Engineer: How does a small protein hold a site that mixes exposed strand edges, which need hydrogen bonds, with greasy and charged side chains? The target is the putative 2-dehydro-3-deoxy-D-gluconate aldolase YagE from Clostridia bacterium, possibly one domain of it: MKAKWLTPVVTAFDKDGNIDHQANKNVYDHLINGGIDGIVVMGSTGEFFTMTMEQKKELIKLAVEYVNKRTKVFIGTSCMSADETIELSNYAHEVGADAVMIISPYYFSISRESIELFYDMVADGTKANIYLYNFPDRTGYDLTPELTLSLVRKHKNIVGYKDTVTEMAIQELL

The starting minibinder has 65 residues: SEMTVIVDVAPGVLAEFTLPDDALIALVDIIGFVDPRTRDLELTAYDADGNETGTERVRVTLPPR

The two are predicted to dock like this:
């Protein structure tokens, strides 16, 4: 197998807290000129808590239109509810994002059934290509192979996932 | 059609792998490295029925900064 290389990008804001369009464009150009295979926009929880829906849509439009298919654009569209996640994912899809990355809600008590229901609702509600985002340190739940397979079997628009790797193996070899 | 898996191989560095057509998921482990610029990965692929379809060891060299 050969790797494609992706990088998460930090959103630039001006001193007034507005999206700094030129600063974000400069970051995208730097990465594209470096030959990256894709960027992940809004991939951090800090952005989710500090941005309004209007700002999120503004950033998605800026990134997708300015990058203009020069590299793949993945958008973190996770929201507090399934309905908001669907809305933002559909917006990203309509603007032309290559895929969305979606983490399950993490501020509630979480069961396997709740997580599966959430992803079922979102996958049924959007035409966007979905990547499941496993982040057990943040969500308090690990997307097991069995749950991941169940979701991927059911939903043709789930086209990938981000897996957790064991850093302990790295430490043992140092 | 084709499933992909994304893994963190270093801070801010994501590796994406396209799975074989008969695989729906893969488990990915970082199993070591020979120097700080490389990662040794083990990918175990599974089909729609949950049957293991193969295991591959891949050495990747991190992209330039």
């Amino acid at each position: 197998m050969k790797a494609k290389w992706l990088t998460p990008v930090v959103t630039a804001f001006d001193k007034d807290g507005n999206i700094d369009h030129q600063a974000n464009k400069n970051v995208y150009d730097h990465l594209i000129n470096g030959g990256i295979d894709g960027i992940v926009v809004m991939g951090s929880t800090g952005e989710f808590f500090t941005m309004t829906m209007e700002q999120k849509k503004e950033l998605i439009k800026l990134a997708v239109e300015y990058v203009n298919k020069r590299t793949k654009v993945f958008i973190g569209t996770s929201c507090m509810s399934a309905d908001e996640t669907i809305e933002l994912s559909n917006y990203a899809h309509e603007v032309g994002a290559d895929a969305v990355m979606i983490i399950s809600p993490y501020y509630f008590s979480i069961s396997r059934e709740s997580i599966e229901l959430f992803y079922d609702m979102v996958a049924d509600g959007t035409k966007a290509n979905i990547y499941l985002y496993n982040f057990p340190d943040r969500t308090g739940y690990d997307l097991t192979p069995e749950l991941t397979l169940s979701l991927v079997r059911k939903h043709k628009n789930i086209v990938g996932y981000k897996d957790t790797v064991t850093e302990m193996a790295i430490q043992e070899l140092l | 059609s084709e499933m992909t898996v994304i893994v963190d191989v270093a801070p801010g560095v994501l590796a994406e792998f396209t799975l074989p057509d008969d695989a729906l998921i893969a488990l990915v482990d970082i199993i070591g490295f020979v120097d700080p610029r490389t990662r040794d990965l083990e990918l175990t692929a599974y089909d729609a029925d949950g049957n293991e379809t193969g295991t591959e060891r891949v050495r990747v060299t991190l992209p330039p900064r």

Analyst: Its first strand pairs with target V159, Y161 and D163, and its second with target K4 and L6. Every structure and outcome here is computed, with nothing measured.

Engineer: Is F to H at position 17 better, worse or the same for binding?

Analyst: Far worse, by prediction. In the second strand, F17 rests against target M1, K2 and A3. With histidine no reliable pose emerges, suggesting that this patch needs the larger, greasier ring.

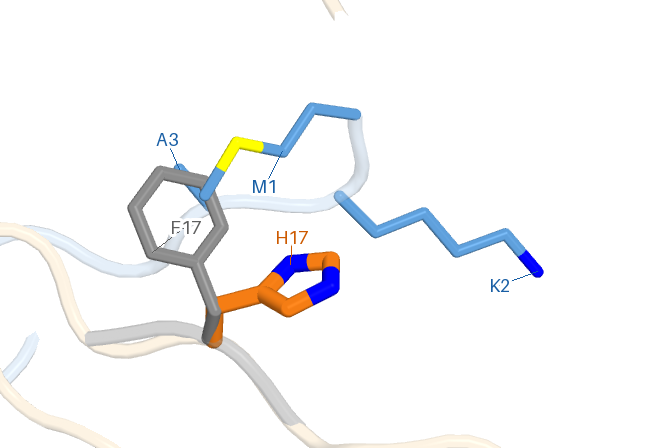
F to H at position 17, with the old side chain gray, the new one orange, and target M1, K2 and A3 blue. These views use one predicted model apiece and draw its polar contacts as dashes; only those that persist from model to model count as bonds in the text.

Engineer: Is the binder improved by L to I at position 19?

Analyst: It appears not; predicted binding worsens. This loop leucine has no steady target contact, and isoleucine only grazes target M1 and Y161. Binder L24 loses target V152, so the branching may shift the loop.

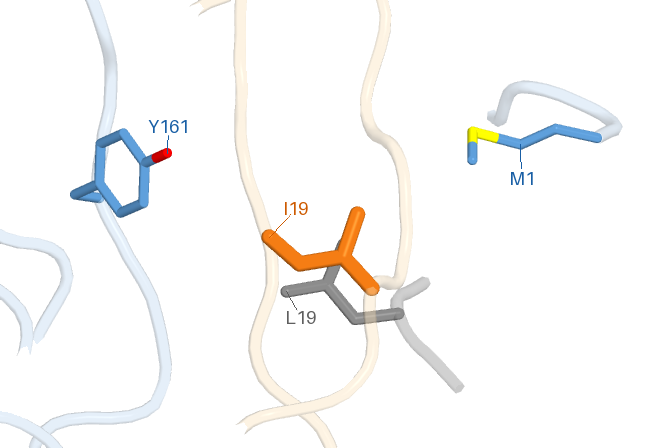
L to I at position 19, near target M1 and Y161.

Engineer: Is the interaction likely to be reinforced by A to M at position 26 with V to K at position 28?

Analyst: No, it is predicted to be badly undermined. In the third strand, position 26 trades a backbone hydrogen bond to target Y161 for packing against P145 and Y161. Position 28 loses its bond to target D163 and its contact with V165. Either mutation could be responsible.

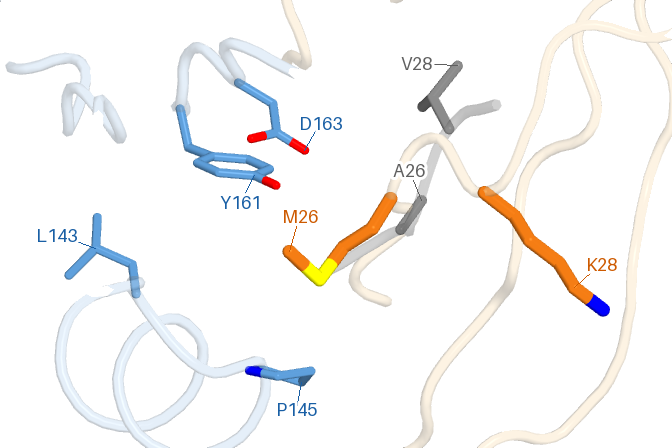
A to M at position 26 and V to K at position 28, with the old binder overlaid on the new pose, near target P145, Y161 and D163.

Engineer: Which way does binding move with E to K at position 16 and L to K at position 27?

Analyst: Downward, in the prediction. Binder K16 keeps the strand pairing and reaches target F74, but lacks the hydrogen bond to Y131. Binder K27 gives up leucine's contact with target P145. Both losses may matter.

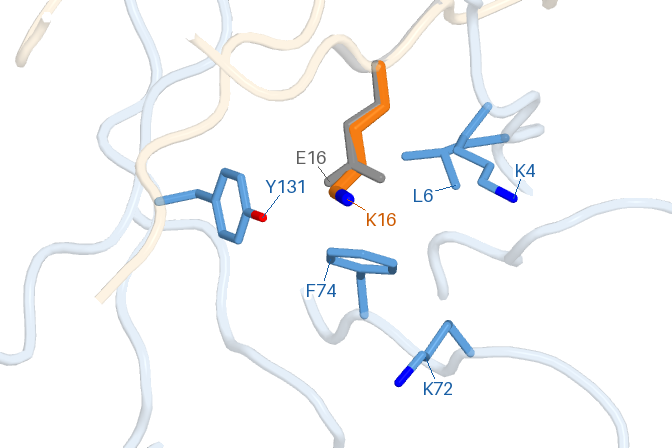
E to K at position 16, near target K4, L6, F74 and Y131.

Engineer: How does E to L at position 56 compare with the current lead?

Analyst: Worse, as modelled. Leucine in the fifth strand still touches target M1, but cannot hydrogen-bond to its backbone as glutamate does, which probably explains the drop.

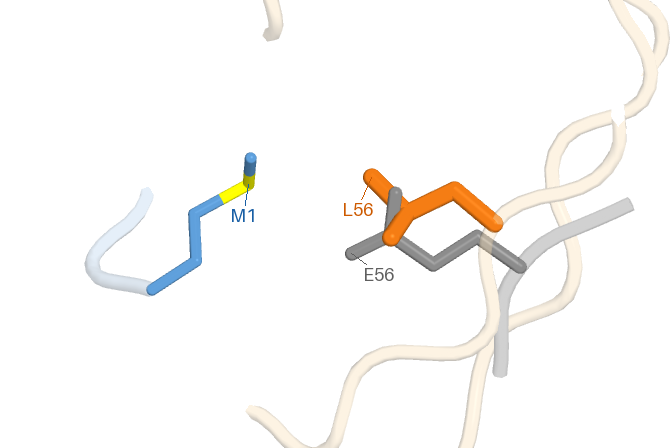
E to L at position 56, beside target M1.

Engineer: Does E to Q at position 16 improve the binder?

Analyst: It appears not; predicted binding is about the same. Glutamine preserves the strand pairing and the hydrogen bond to target Y131, so the negative charge seems dispensable. The current lead keeps E16.

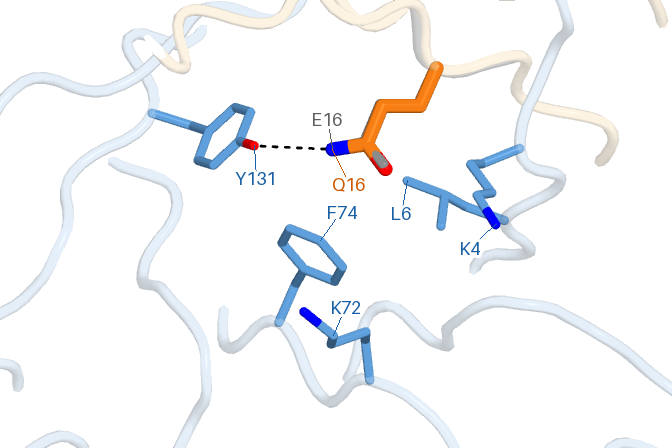
E to Q at position 16, near target K4, L6 and Y131.

Engineer: Are V to Y at position 5 and D to Y at position 8 likely to reinforce the interaction?

Analyst: No, they are expected to undermine it severely, and no dependable pose remains. In the first strand, V5 lies against target Y161 and D8 forms a salt bridge with target K162. Crowding or the lost charge could be the cause.

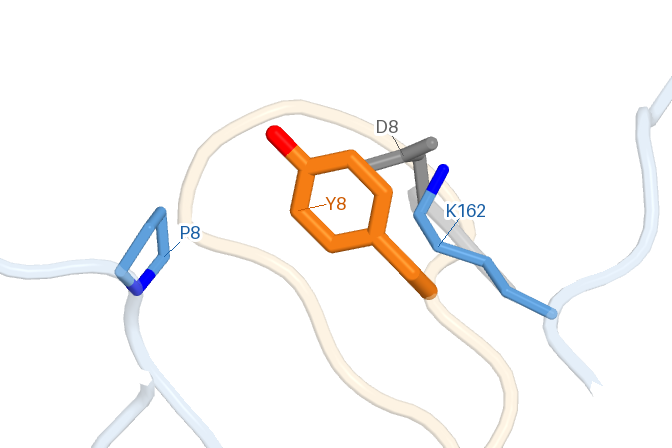
D to Y at position 8, overlaid on the earlier pose, near target P8 and K162.

Engineer: Where does binding go with L to T at position 14?

Analyst: Sharply downward, by prediction. Threonine still pairs with target L6 but no longer reaches P8, and binder G12 loses its backbone bond to target T7. A small polar residue probably covers this nonpolar patch poorly.

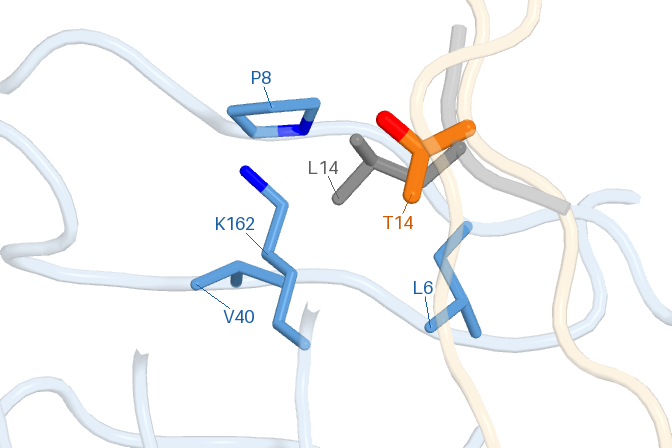
L to T at position 14, near target L6 and P8.

Engineer: Is E to M at position 56 better, worse or the same?

Analyst: Worse, as computed. Like leucine, methionine touches target M1 without the hydrogen bond, strengthening the case for a polar partner there.

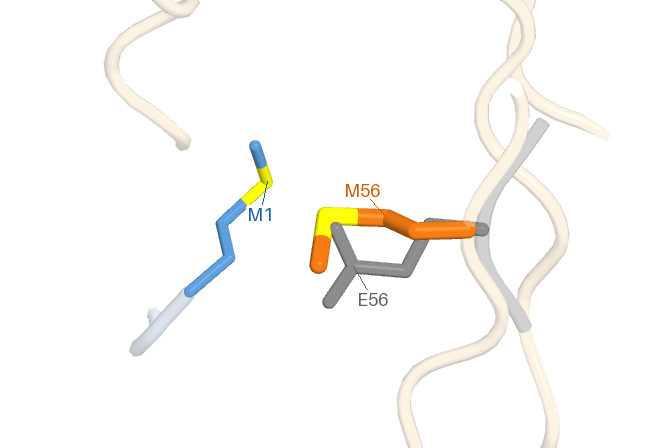
E to M at position 56, beside target M1.

Engineer: Is the binder improved by M to K at position 3?

Analyst: It appears so in the prediction, and this becomes the current lead. The loop lysine retains methionine's contacts with target V152 and V159, drops G160, and hydrogen-bonds to the I158 backbone. A greasy stem with a polar tip seems to suit this spot.

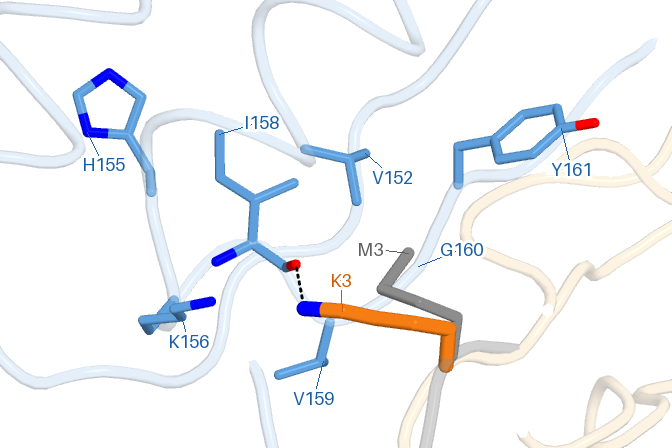
M to K at position 3, near target V152, I158 and V159.

Engineer: Is L to F at position 43 likely to reinforce the interaction?

Analyst: No, it is predicted to stay much as it is. Either residue in the fourth strand touches target M1, and binder V58 now joins in without evident benefit. This step is not carried forward.

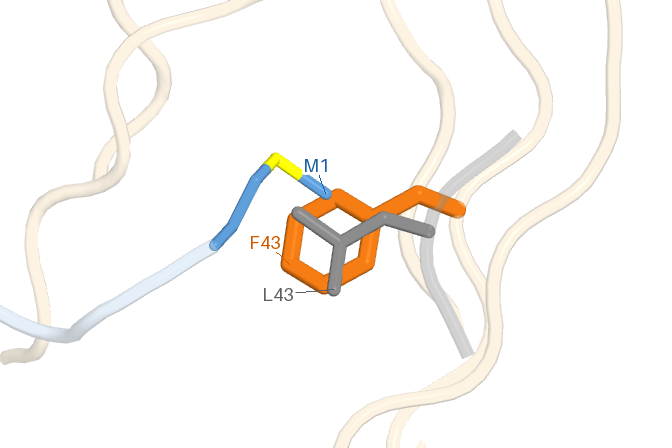
L to F at position 43, beside target M1.

Engineer: Which direction does binding move with T to R at position 4?

Analyst: Upward, as modelled, so R4 joins K3 in the current lead. The first strand stays paired, while a hydrogen bond to target Y131 gives way to packing on its ring. Arginine also sits near the like charge of target K72, so the contacts don't fully explain the gain.

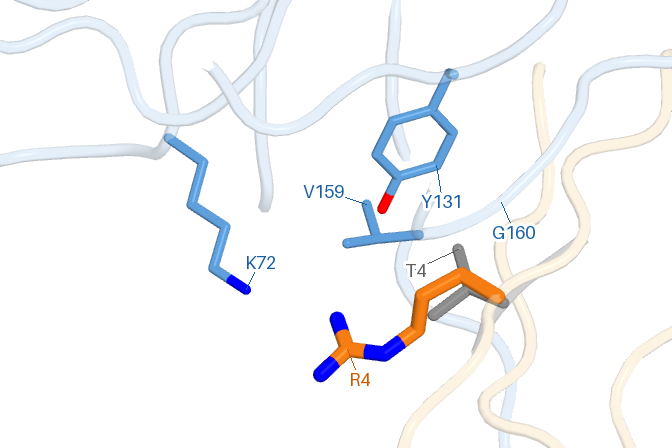
T to R at position 4, near target K72 and Y131.

Engineer: How does L to V at position 14 compare with that design?

Analyst: Worse, by prediction. Valine holds target L6 and P8 but loses K162, and the bond from binder G12 to target T7 disappears again. Like threonine, it may be too short, though its greasiness may soften the cost.

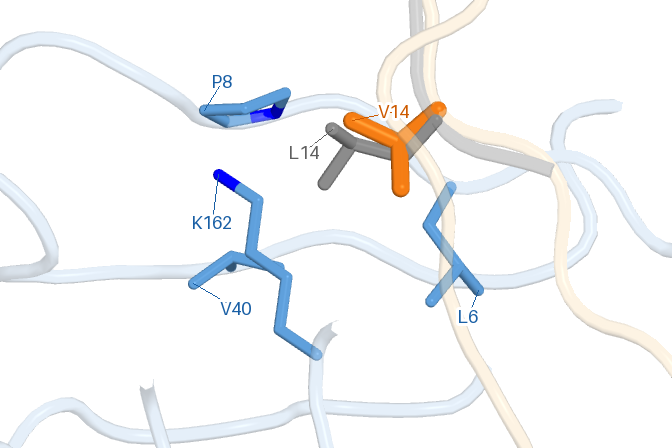
L to V at position 14, near target L6, P8 and K162.

Engineer: Do L to F at position 43 and L to I at position 62 together improve the binder?

Analyst: It appears so; predicted binding improves, and both are kept. Position 43 still meets target M1, and loop position 62 still meets target W5. Binder V7 and D8 gain contacts with target T166 and E167 respectively, the latter between like charges. The cause is unclear: F43 alone is neutral in an earlier design, and no step isolates I62.

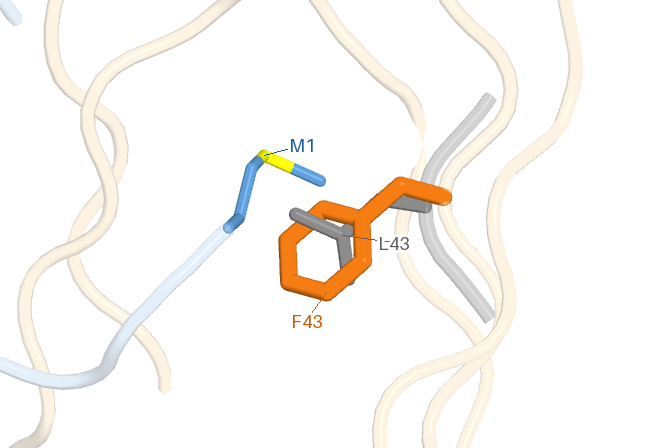
L to F at position 43, next to target M1.

Engineer: Is the interaction likely to be reinforced by R to E at position 4 with I to F at position 6?

Analyst: No, it is computed to be greatly weakened. Strand pairing persists, binder E4 still touches target Y131, and binder F6 adds target F74 and M101. The ring may crowd the interface, or the charge reversal may hurt; the contacts don't settle it.

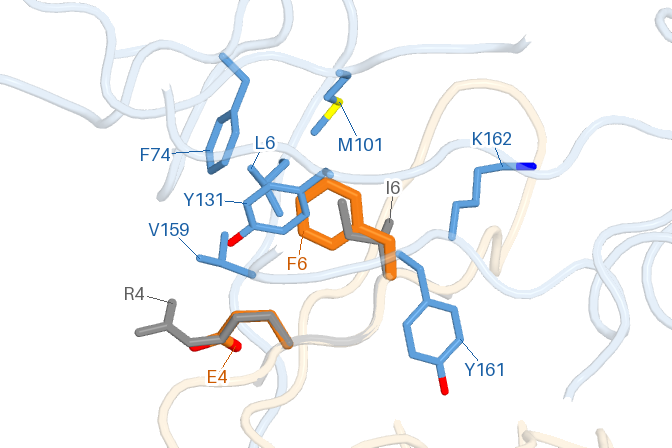
R to E at position 4 and I to F at position 6, near target F74, M101 and Y131.

Engineer: Which way does binding move with R to W at position 4 and V to A at position 58?

Analyst: Downward, in the prediction. Tryptophan removes the like-charge pairing with target K72 and adds packing against V159, but alanine in the fifth strand scarcely reaches target M1. That thinner cover may contribute, though neither mutation is isolated.

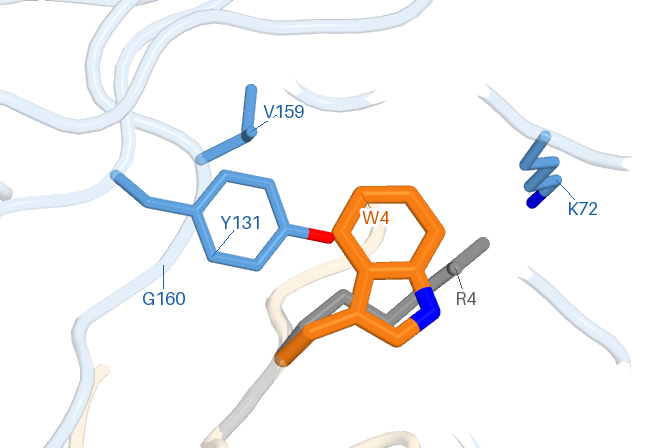
R to W at position 4, near target K72, Y131 and V159.

Engineer: Which design is best overall?

Analyst: The one carrying K3, R4, F43 and I62, which has a confidently modelled interface and is predicted to bind far better than the start: SEKRVIVDVAPGVLAEFTLPDDALIALVDIIGFVDPRTRDLEFTAYDADGNETGTERVRVTIPPR

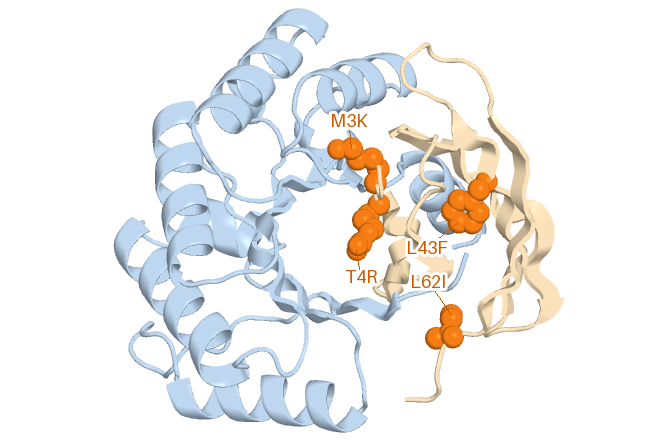
The final complex, with the target pale blue, the binder pale orange and the changed side chains as orange spheres.

Engineer: What does this target want from a binder?

Analyst: The predictions favor pairing with both strand edges, through binder positions 4, 6, 14 and 16, with nonpolar cover over target M1 and W5. On the binder, they prefer leucine at 14, phenylalanine at 17, lysine at 3, arginine at 4, and F43 together with I62. Hydrogen-bonding side chains suit 16, where glutamate or glutamine serves, and 56, where glutamate does.

They disfavor shortening 14, histidine at 17, isoleucine at 19 and greasy replacements at 56. Paired mutations suggest, less certainly, avoiding aromatic rings in the first strand and lysines in the third.